Biochemist: The target is the crossover junction endodeoxyribonuclease RuvC from Neorickettsia sennetsu: MSYVALGVDPGLLRTGWAVVEYDGLCNVRYIDSGIVKTASQGSLSARLEKIHRGISDVIEKVNPSVAVLEKVFVNNNPYSSLNLAYCRGALILTLALKGLFIVEFAPSVLKKRITGNGRATKAQVKYMVEQLLGLDPCLSKYSDLYDALALAASVTRYDIMEAKGT

The starting design is a 64-residue minibinder: NEEARVFEPQTMLALKFFRDNPGAVPDDYRAMYRAVHGPNVKFSPVLERALARAFELFQEEQAQ

This is the structural model for those sequences.
Amino acid sequence: MSYVALGVDPGLLRTGWAVVEYDGLCNVRYIDSGIVKTASQGSLSARLEKIHRGISDVIEKVNPSVAVLEKVFVNNNPYSSLNLAYCRGALILTLALKGLFIVEFAPSVLKKRITGNGRATKAQVKYMVEQLLGLDPCLSKYSDLYDALALAASVTRYDIMEAKGT
Amino acid sequence: NEEARVFEPQTMLALKFFRDNPGAVPDDYRAMYRAVHGPNVKFSPVLERALARAFELFQEEQAQ
């Protein structure tokens, strides 16, 4: 079973996205990635609208089978937590309106899938993603996108089947 | 079930390694893994199964 996975890394200032394709024959390949940027001086509503439109445009262009997000747990950082929650809410709504199944992973689950180690560092995850997708580490365009790339590269067909409720 | 969700991506990673490094054998992948993750890291049973499966698939590709 082949499928296209969209990984999304929420951020009010910068929302990263990455698209990979699984061919169903133990191959995964990089398709595209990018960042939706908002103005730090913009209103919350304007920034969320830009994020919604930016991710909607990616979905329409790529037509992914599944969207992948990292699970968020409440912590003691109130302002950064609120901004992340606003952004995630807008993104989840966008994905739902586009009819995408949504898969969420805890950080340790993501790390274990990519590296075999649930306690891997960001550098260790980055290295394994680079190897898996054949990315040139010297290219600066990927430097802010490894979280989204790792999300897209960590989903399995079993996750998609579970999200469909089968 | 959860093991399959680690097994599949780890198989893909190891297979990519063999495709990118012709002539490599499973011990070469283990050496790379320890270089990245630490010299004393243990290789879990699921990683061993994924590595074995990847090498098997790679050998099948080479035989075509």

Where does it sit?

Structural biologist: Mainly against the target's helices around Arg113, Met128 and Tyr158. The binder's first helix runs from Tyr158 past Arg113 toward Leu132 and Cys26. Its second covers the target's Thr115, Gln124 and Tyr127, and its third reaches Gly116 and Cys26. Every structure and outcome here is computed, with a prediction rather than an experiment deciding each verdict.

Biochemist: What does H37N do in the second helix?

Structural biologist: It underperforms the start in silico. The binder's His37 lies against the target's Thr115 and Gln124, whereas asparagine offers only a hydrogen bond from its own backbone to Gln124. The site probably favors a ring's broad surface.

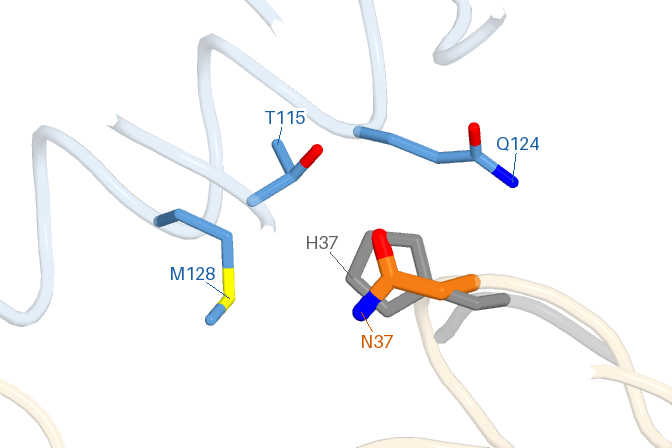
H37N beside the target's Thr115, Gln124 and Met128, with the old side chain gray, the new one orange and target residues blue. Here and below, any dashes link polar atoms that lie close in one sampled model; the text goes by what most predictions agree on, which may be fewer bonds.

Biochemist: And E8L/R19N, in the first helix?

Structural biologist: Predicted binding is much weaker, and the binder cannot be placed reliably. Leucine cannot form Glu8's salt bridge with the target's Arg157, while the binder's Arg19 only grazes Cys26 and Asn27 to begin with. Either substitution could be responsible.

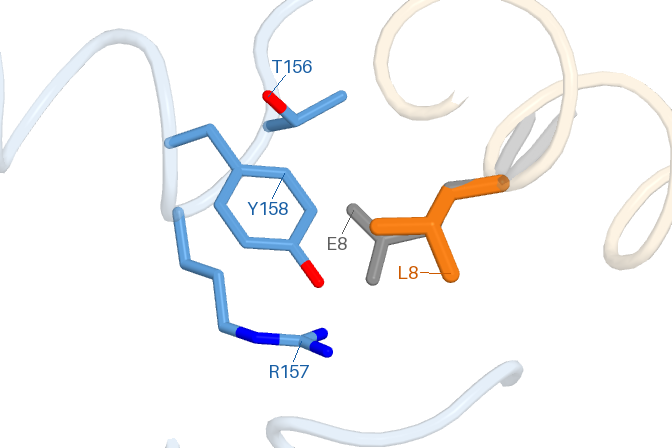
E8L near the target's Thr156, Arg157 and Tyr158.

Biochemist: How does L13F/M32F fare?

Structural biologist: It is predicted to be damaging. Phe13 adds the target's Ile114 to leucine's contacts with Met128 and Leu132, and Phe32 settles against Tyr127 and Met128. Elsewhere, the binder's Met12 loses Val28 and its Leu57 loses Cys26, so the extra bulk may shift the fit.

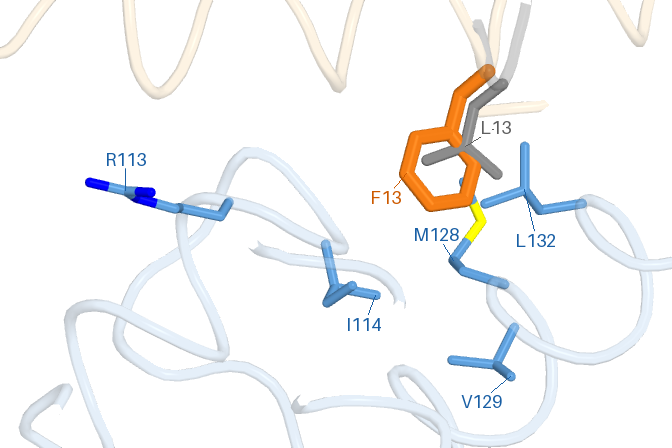
L13F among the target's Ile114, Met128 and Leu132.

Biochemist: What about K16R/R19L?

Structural biologist: It underperforms in silico, and the binder docks differently. Lys16 rests on the target's Leu132, but Arg16 lies against Tyr22 and Val28, hydrogen bonding to Tyr3 and the backbone of Ala153 and Val155. Leu19 ends up at the target's Arg113 and Thr156. These contacts belong to another arrangement and say little about either substitution alone.

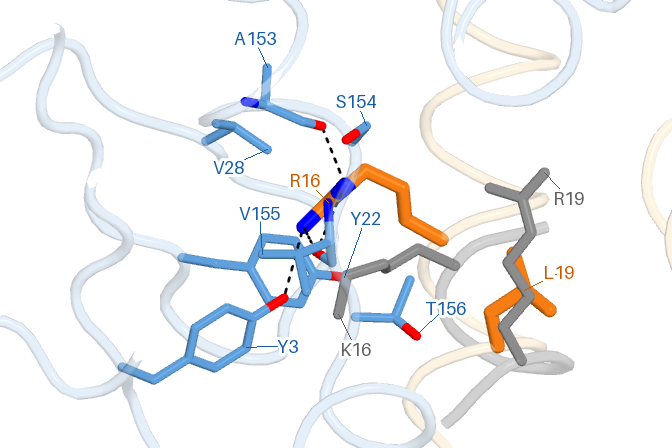
K16R/R19L near the target's Tyr3, Tyr22, Val28 and Thr156, with the old binder laid onto the new pose.

Biochemist: Next is M32W, in the second helix.

Structural biologist: Predicted binding is stronger, making this the current lead. Methionine only brushes the target's Tyr127, while tryptophan spreads over Tyr127, Met128 and Gln131 and hydrogen bonds to Tyr127. Its large ring with a polar NH seems suited to this partly polar surface. The binder's Lys16 also gains a hydrogen bond to the backbone of Gln131.

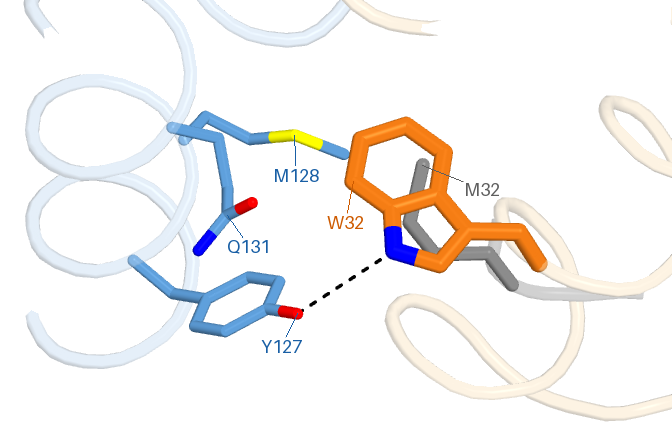
M32W beside the target's Tyr127, Met128 and Gln131.

Biochemist: With Trp32 in place, what does R5Q/M12N do?

Structural biologist: Predicted binding is weaker. The binder's Arg5 forms salt bridges with the target's Asp159 and Glu162 and leans on Arg113 and Tyr158; glutamine keeps only Arg113. Asn12 retains methionine's contact with Cys26 but loses Tyr22. Lost charge pairing and lost nonpolar contact could both matter.

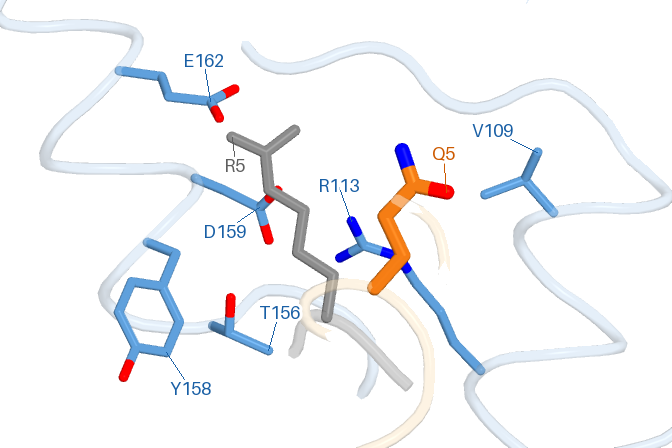
R5Q near the target's Arg113, Tyr158, Asp159 and Glu162.

Biochemist: And P9V, within the first helix?

Structural biologist: It outperforms in silico and becomes the current lead. Proline touches the target's Arg113 and Thr156, valine Arg113 and Ile114, and the binder's Glu2 gains a salt bridge with Arg113. Valine restores the backbone NH that proline lacks, so a more regular helix may contribute.

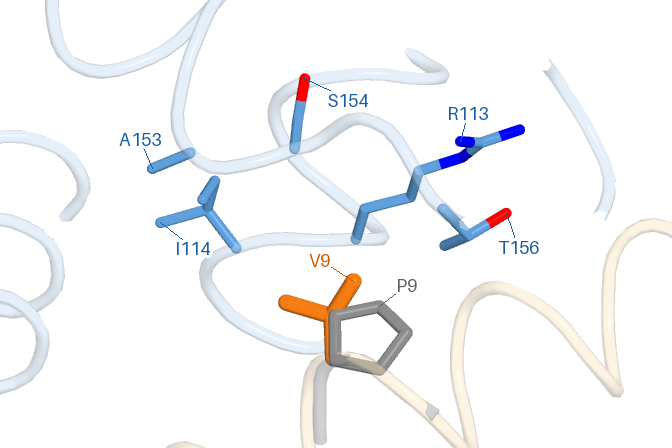
P9V beside the target's Arg113, Ile114 and Thr156.

Biochemist: What happens with R5K?

Structural biologist: It is predicted to be tolerated, with about the same result, so Arg5 stays. Lysine keeps the salt bridges to the target's Asp159 and Glu162 and the contacts with Arg113, Thr156 and Tyr158. Either long, positive side chain seems to serve, even with the like charge of Arg113 nearby.

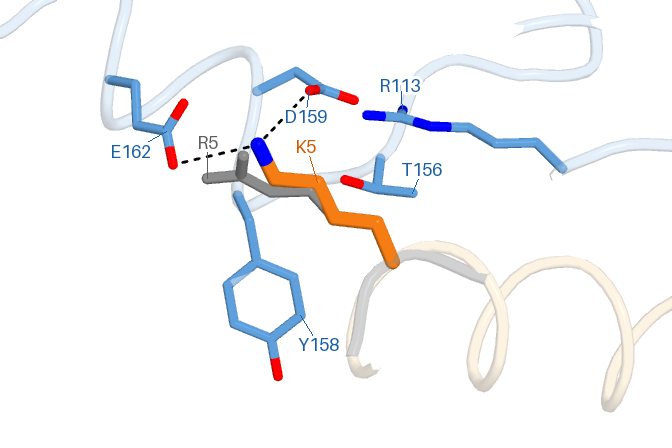
R5K near the target's Arg113, Asp159 and Glu162.

Biochemist: And R5F?

Structural biologist: That is predicted to be damaging. The ring still meets the target's Arg113 and Tyr158, but both salt bridges go. Together with the glutamine and lysine variants, this suggests that the binder needs positive charge here.

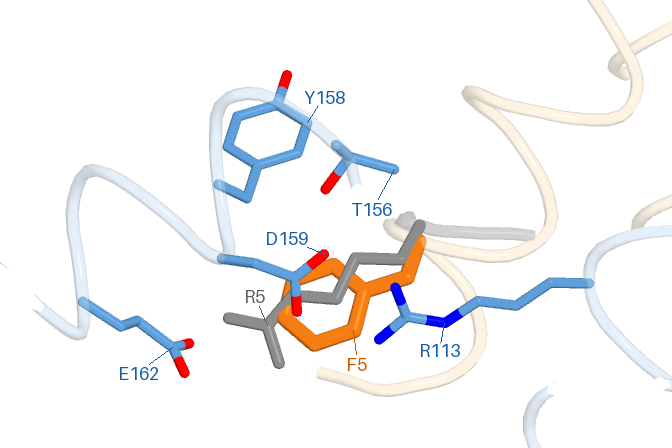
R5F near the target's Tyr158, Asp159 and Glu162.

Biochemist: How does the round with Y33F/H37Y turn out?

Structural biologist: Predicted binding is essentially unchanged, and neither is kept. Phe33 lacks the hydroxyl for a hydrogen bond to the backbone of the target's Thr115. Tyr37 covers Thr115, Gln124 and Met128, as histidine does. That hydrogen bond looks dispensable, unless one substitution offsets the other.

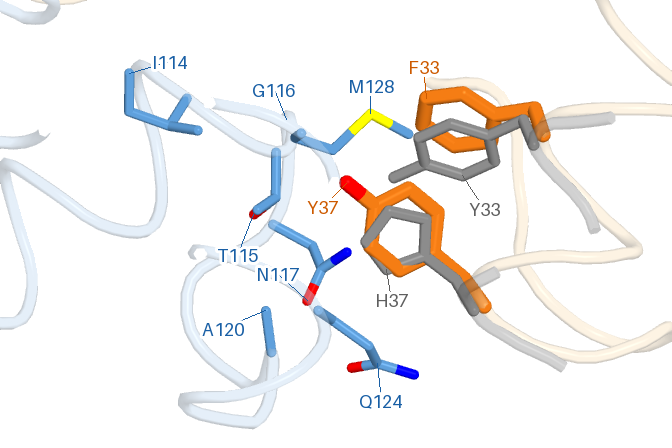
Y33F/H37Y around the target's Thr115, Gln124 and Met128.

Biochemist: What of K16H/Y33N?

Structural biologist: It underperforms badly in silico. His16 hydrogen bonds to the backbone of the target's Gln131 but gives up lysine's contact with Leu132. Asn33 loses the bond to Thr115 and scarcely reaches Met128. Losing the ring may cost more than losing the hydroxyl, though this pair cannot establish that.

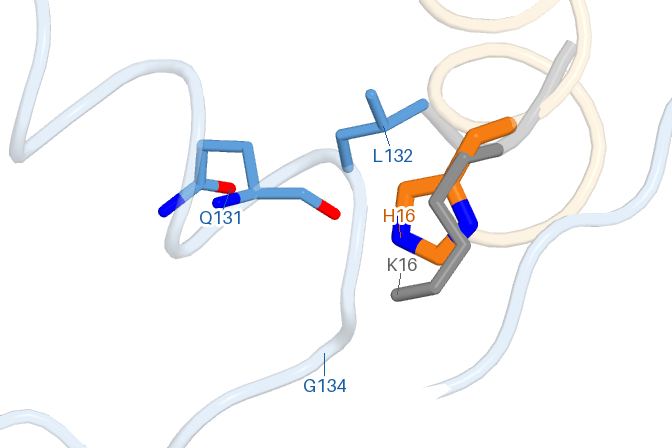
K16H beside the target's Gln131 and Leu132.

Biochemist: And R19V alone?

Structural biologist: Predicted binding is much weaker. Arginine only skims the target's Leu25, Cys26 and Asn27, and valine makes no consistent contact, so the contacts don't explain a drop this large. Length, charge or helix stability could matter, and the asparagine and leucine variants here also underperform, albeit paired with other substitutions.

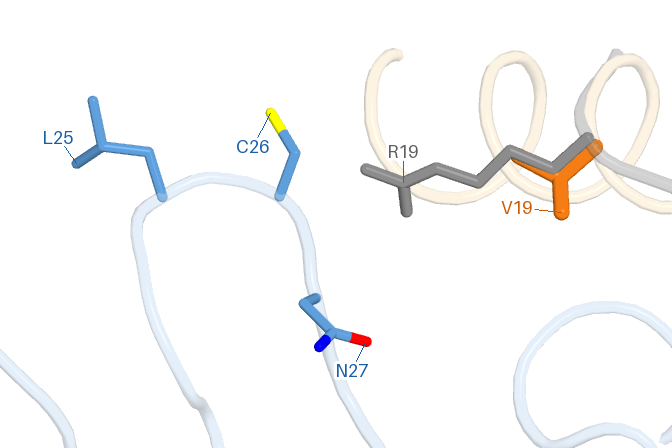
R19V near the target's Leu25, Cys26 and Asn27.

Biochemist: What does L13Q/V36I do?

Structural biologist: It is predicted to be advantageous, and both enter the current lead. Gln13 keeps leucine's contacts with the target's Met128 and Leu132 while hydrogen bonding to the backbone of Ile114 and Met128. This greasy-looking spot evidently has backbone groups an amide can reach. Ile36 stays against Gln124 and Tyr127, with its own backbone bonding to Gln124. The credit cannot be divided between them.

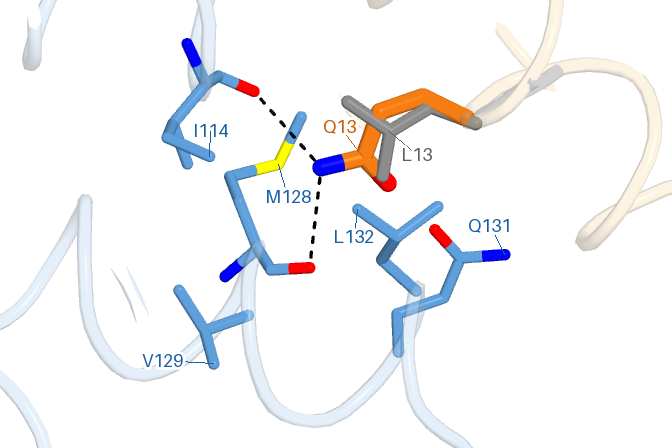
L13Q among the target's Ile114, Met128 and Leu132.

Biochemist: Then K16F/W32N?

Structural biologist: It falls far behind the current lead in silico. Phe16 still touches the target's Leu132 but loses lysine's hydrogen bond to the Gln131 backbone. Asn32 bonds to Tyr127 and Gln131, yet lacks tryptophan's broad contact with Met128 and Gln131. Those new polar links apparently cannot cover the combined losses.

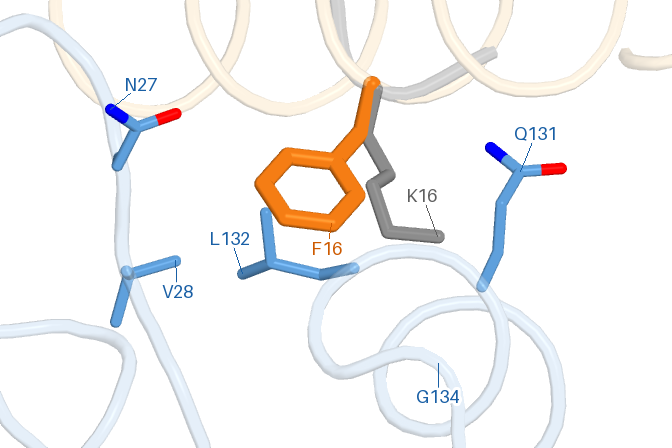
K16F near the target's Gln131 and Leu132.

Biochemist: How about V6Y/Y33N?

Structural biologist: It is predicted to be severely damaging. Tyr6 keeps valine's contact with the target's Lys112 and trades Arg113 for Gly116. Asn33 again loses the Thr115 hydrogen bond and most contact with Met128. Two large drops now share Y33N, which casts suspicion on it without isolating it.

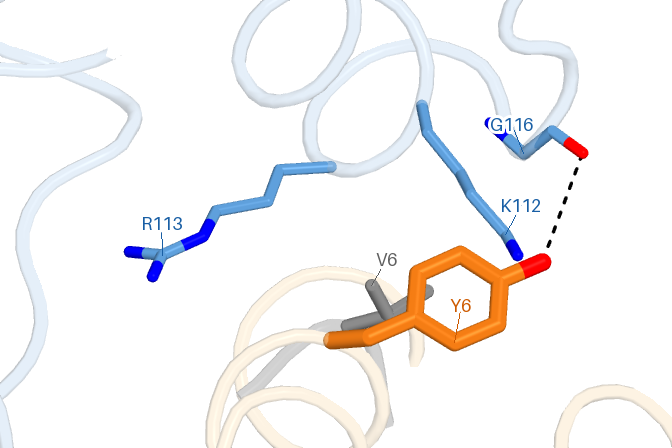
V6Y beside the target's Lys112, Arg113 and Gly116.

Biochemist: And E2M/Y29E?

Structural biologist: Predicted binding is far weaker, with no trustworthy placement of the binder. Methionine cannot make Glu2's salt bridge to the target's Arg113. The binder's Tyr29 has only glancing contact with Met128, though it might support the binder's own fold. The cause remains uncertain.

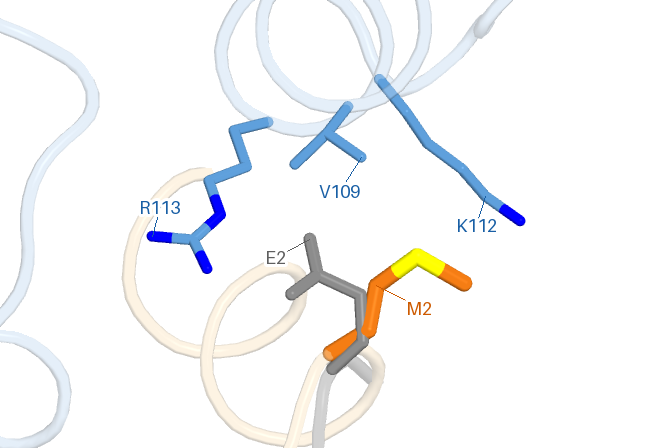
E2M near the target's Lys112 and Arg113, with the variant laid onto the earlier design's pose.

Biochemist: What comes of R19K/H37F?

Structural biologist: It outperforms in silico and becomes the current lead. Phe37 keeps histidine's contacts with the target's Thr115, Gln124 and Met128 and extends to Asn117 and Ala120. Lys19 stays long and positive, bonding to Asn27 where arginine bonds to the Cys26 backbone. The wider ring contact may help, but tyrosine brings no net gain in its own pairing, and neither substitution is isolated.

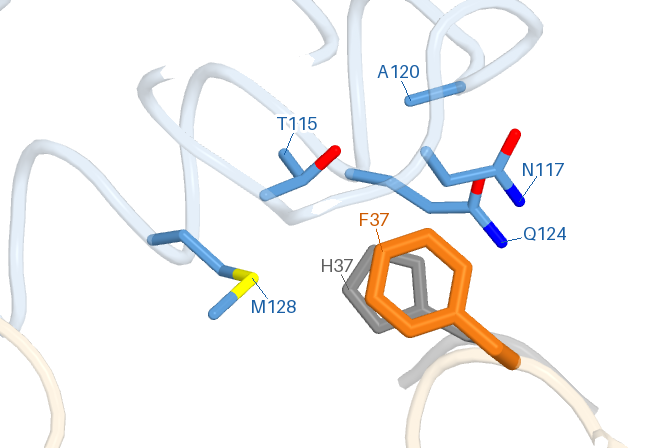
H37F among the target's Thr115, Asn117, Ala120, Gln124 and Met128.

Biochemist: And L15D/W32I?

Structural biologist: Predicted binding is much weaker. Asp15 still touches the target's Cys26, but puts a charge where leucine offers a nonpolar surface. Ile32 has no lasting hold on the target, forfeiting tryptophan's contacts with Tyr127, Met128 and Gln131. That fits the earlier gain from tryptophan, although Asp15 may share the blame.

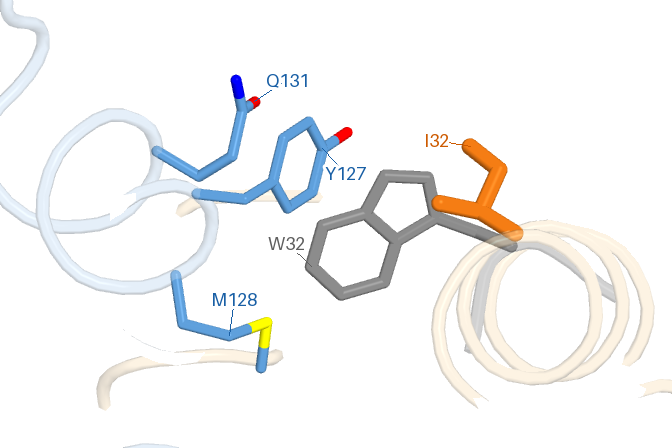
W32I beside the target's Tyr127, Met128 and Gln131.

Biochemist: Which design is best overall?

Structural biologist: The one carrying P9V/L13Q/R19K/M32W/V36I/H37F. Its predicted binding is much stronger than the start's, and its interface is modelled with confidence: NEEARVFEVQTMQALKFFKDNPGAVPDDYRAWYRAIFGPNVKFSPVLERALARAFELFQEEQAQ

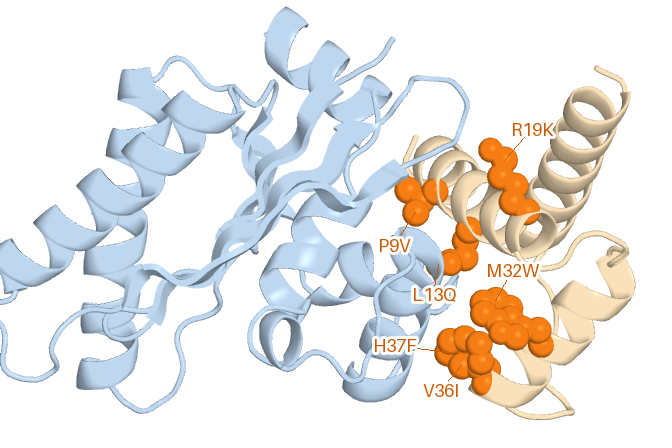
The final complex, with the target pale blue, the binder pale orange and side chains that differ from the start as orange spheres.

Biochemist: So what does this target want from a binder?

Structural biologist: The predictions favor complementary charges along the first helix: arginine or lysine at binder position 5 for the target's Asp159 and Glu162, with Glu2 and Glu8 facing its Arg113 and Arg157, though those glutamates are changed only in pairs. Further along, they favor valine over proline at 9. The binder's Gln10, Gln13 and Lys16 hydrogen bond to target backbone, its Met12 and Leu15 cover Cys26, and position 19 seems to need a long, positive side chain.

On the second helix, they favor tryptophan at 32 across the target's Tyr127, Met128 and Gln131, an aromatic ring at 33 near Thr115, and a branched nonpolar residue at 36 against Gln124 and Tyr127. Position 37 suits a ring over Thr115 and Gln124, with phenylalanine in the best design.

They disfavor removing the charge at 5, valine at 19 and asparagine at 37. On evidence from paired substitutions, they also argue against replacing Lys16, losing either glutamate, or putting small side chains in place of the rings at 32 and 33.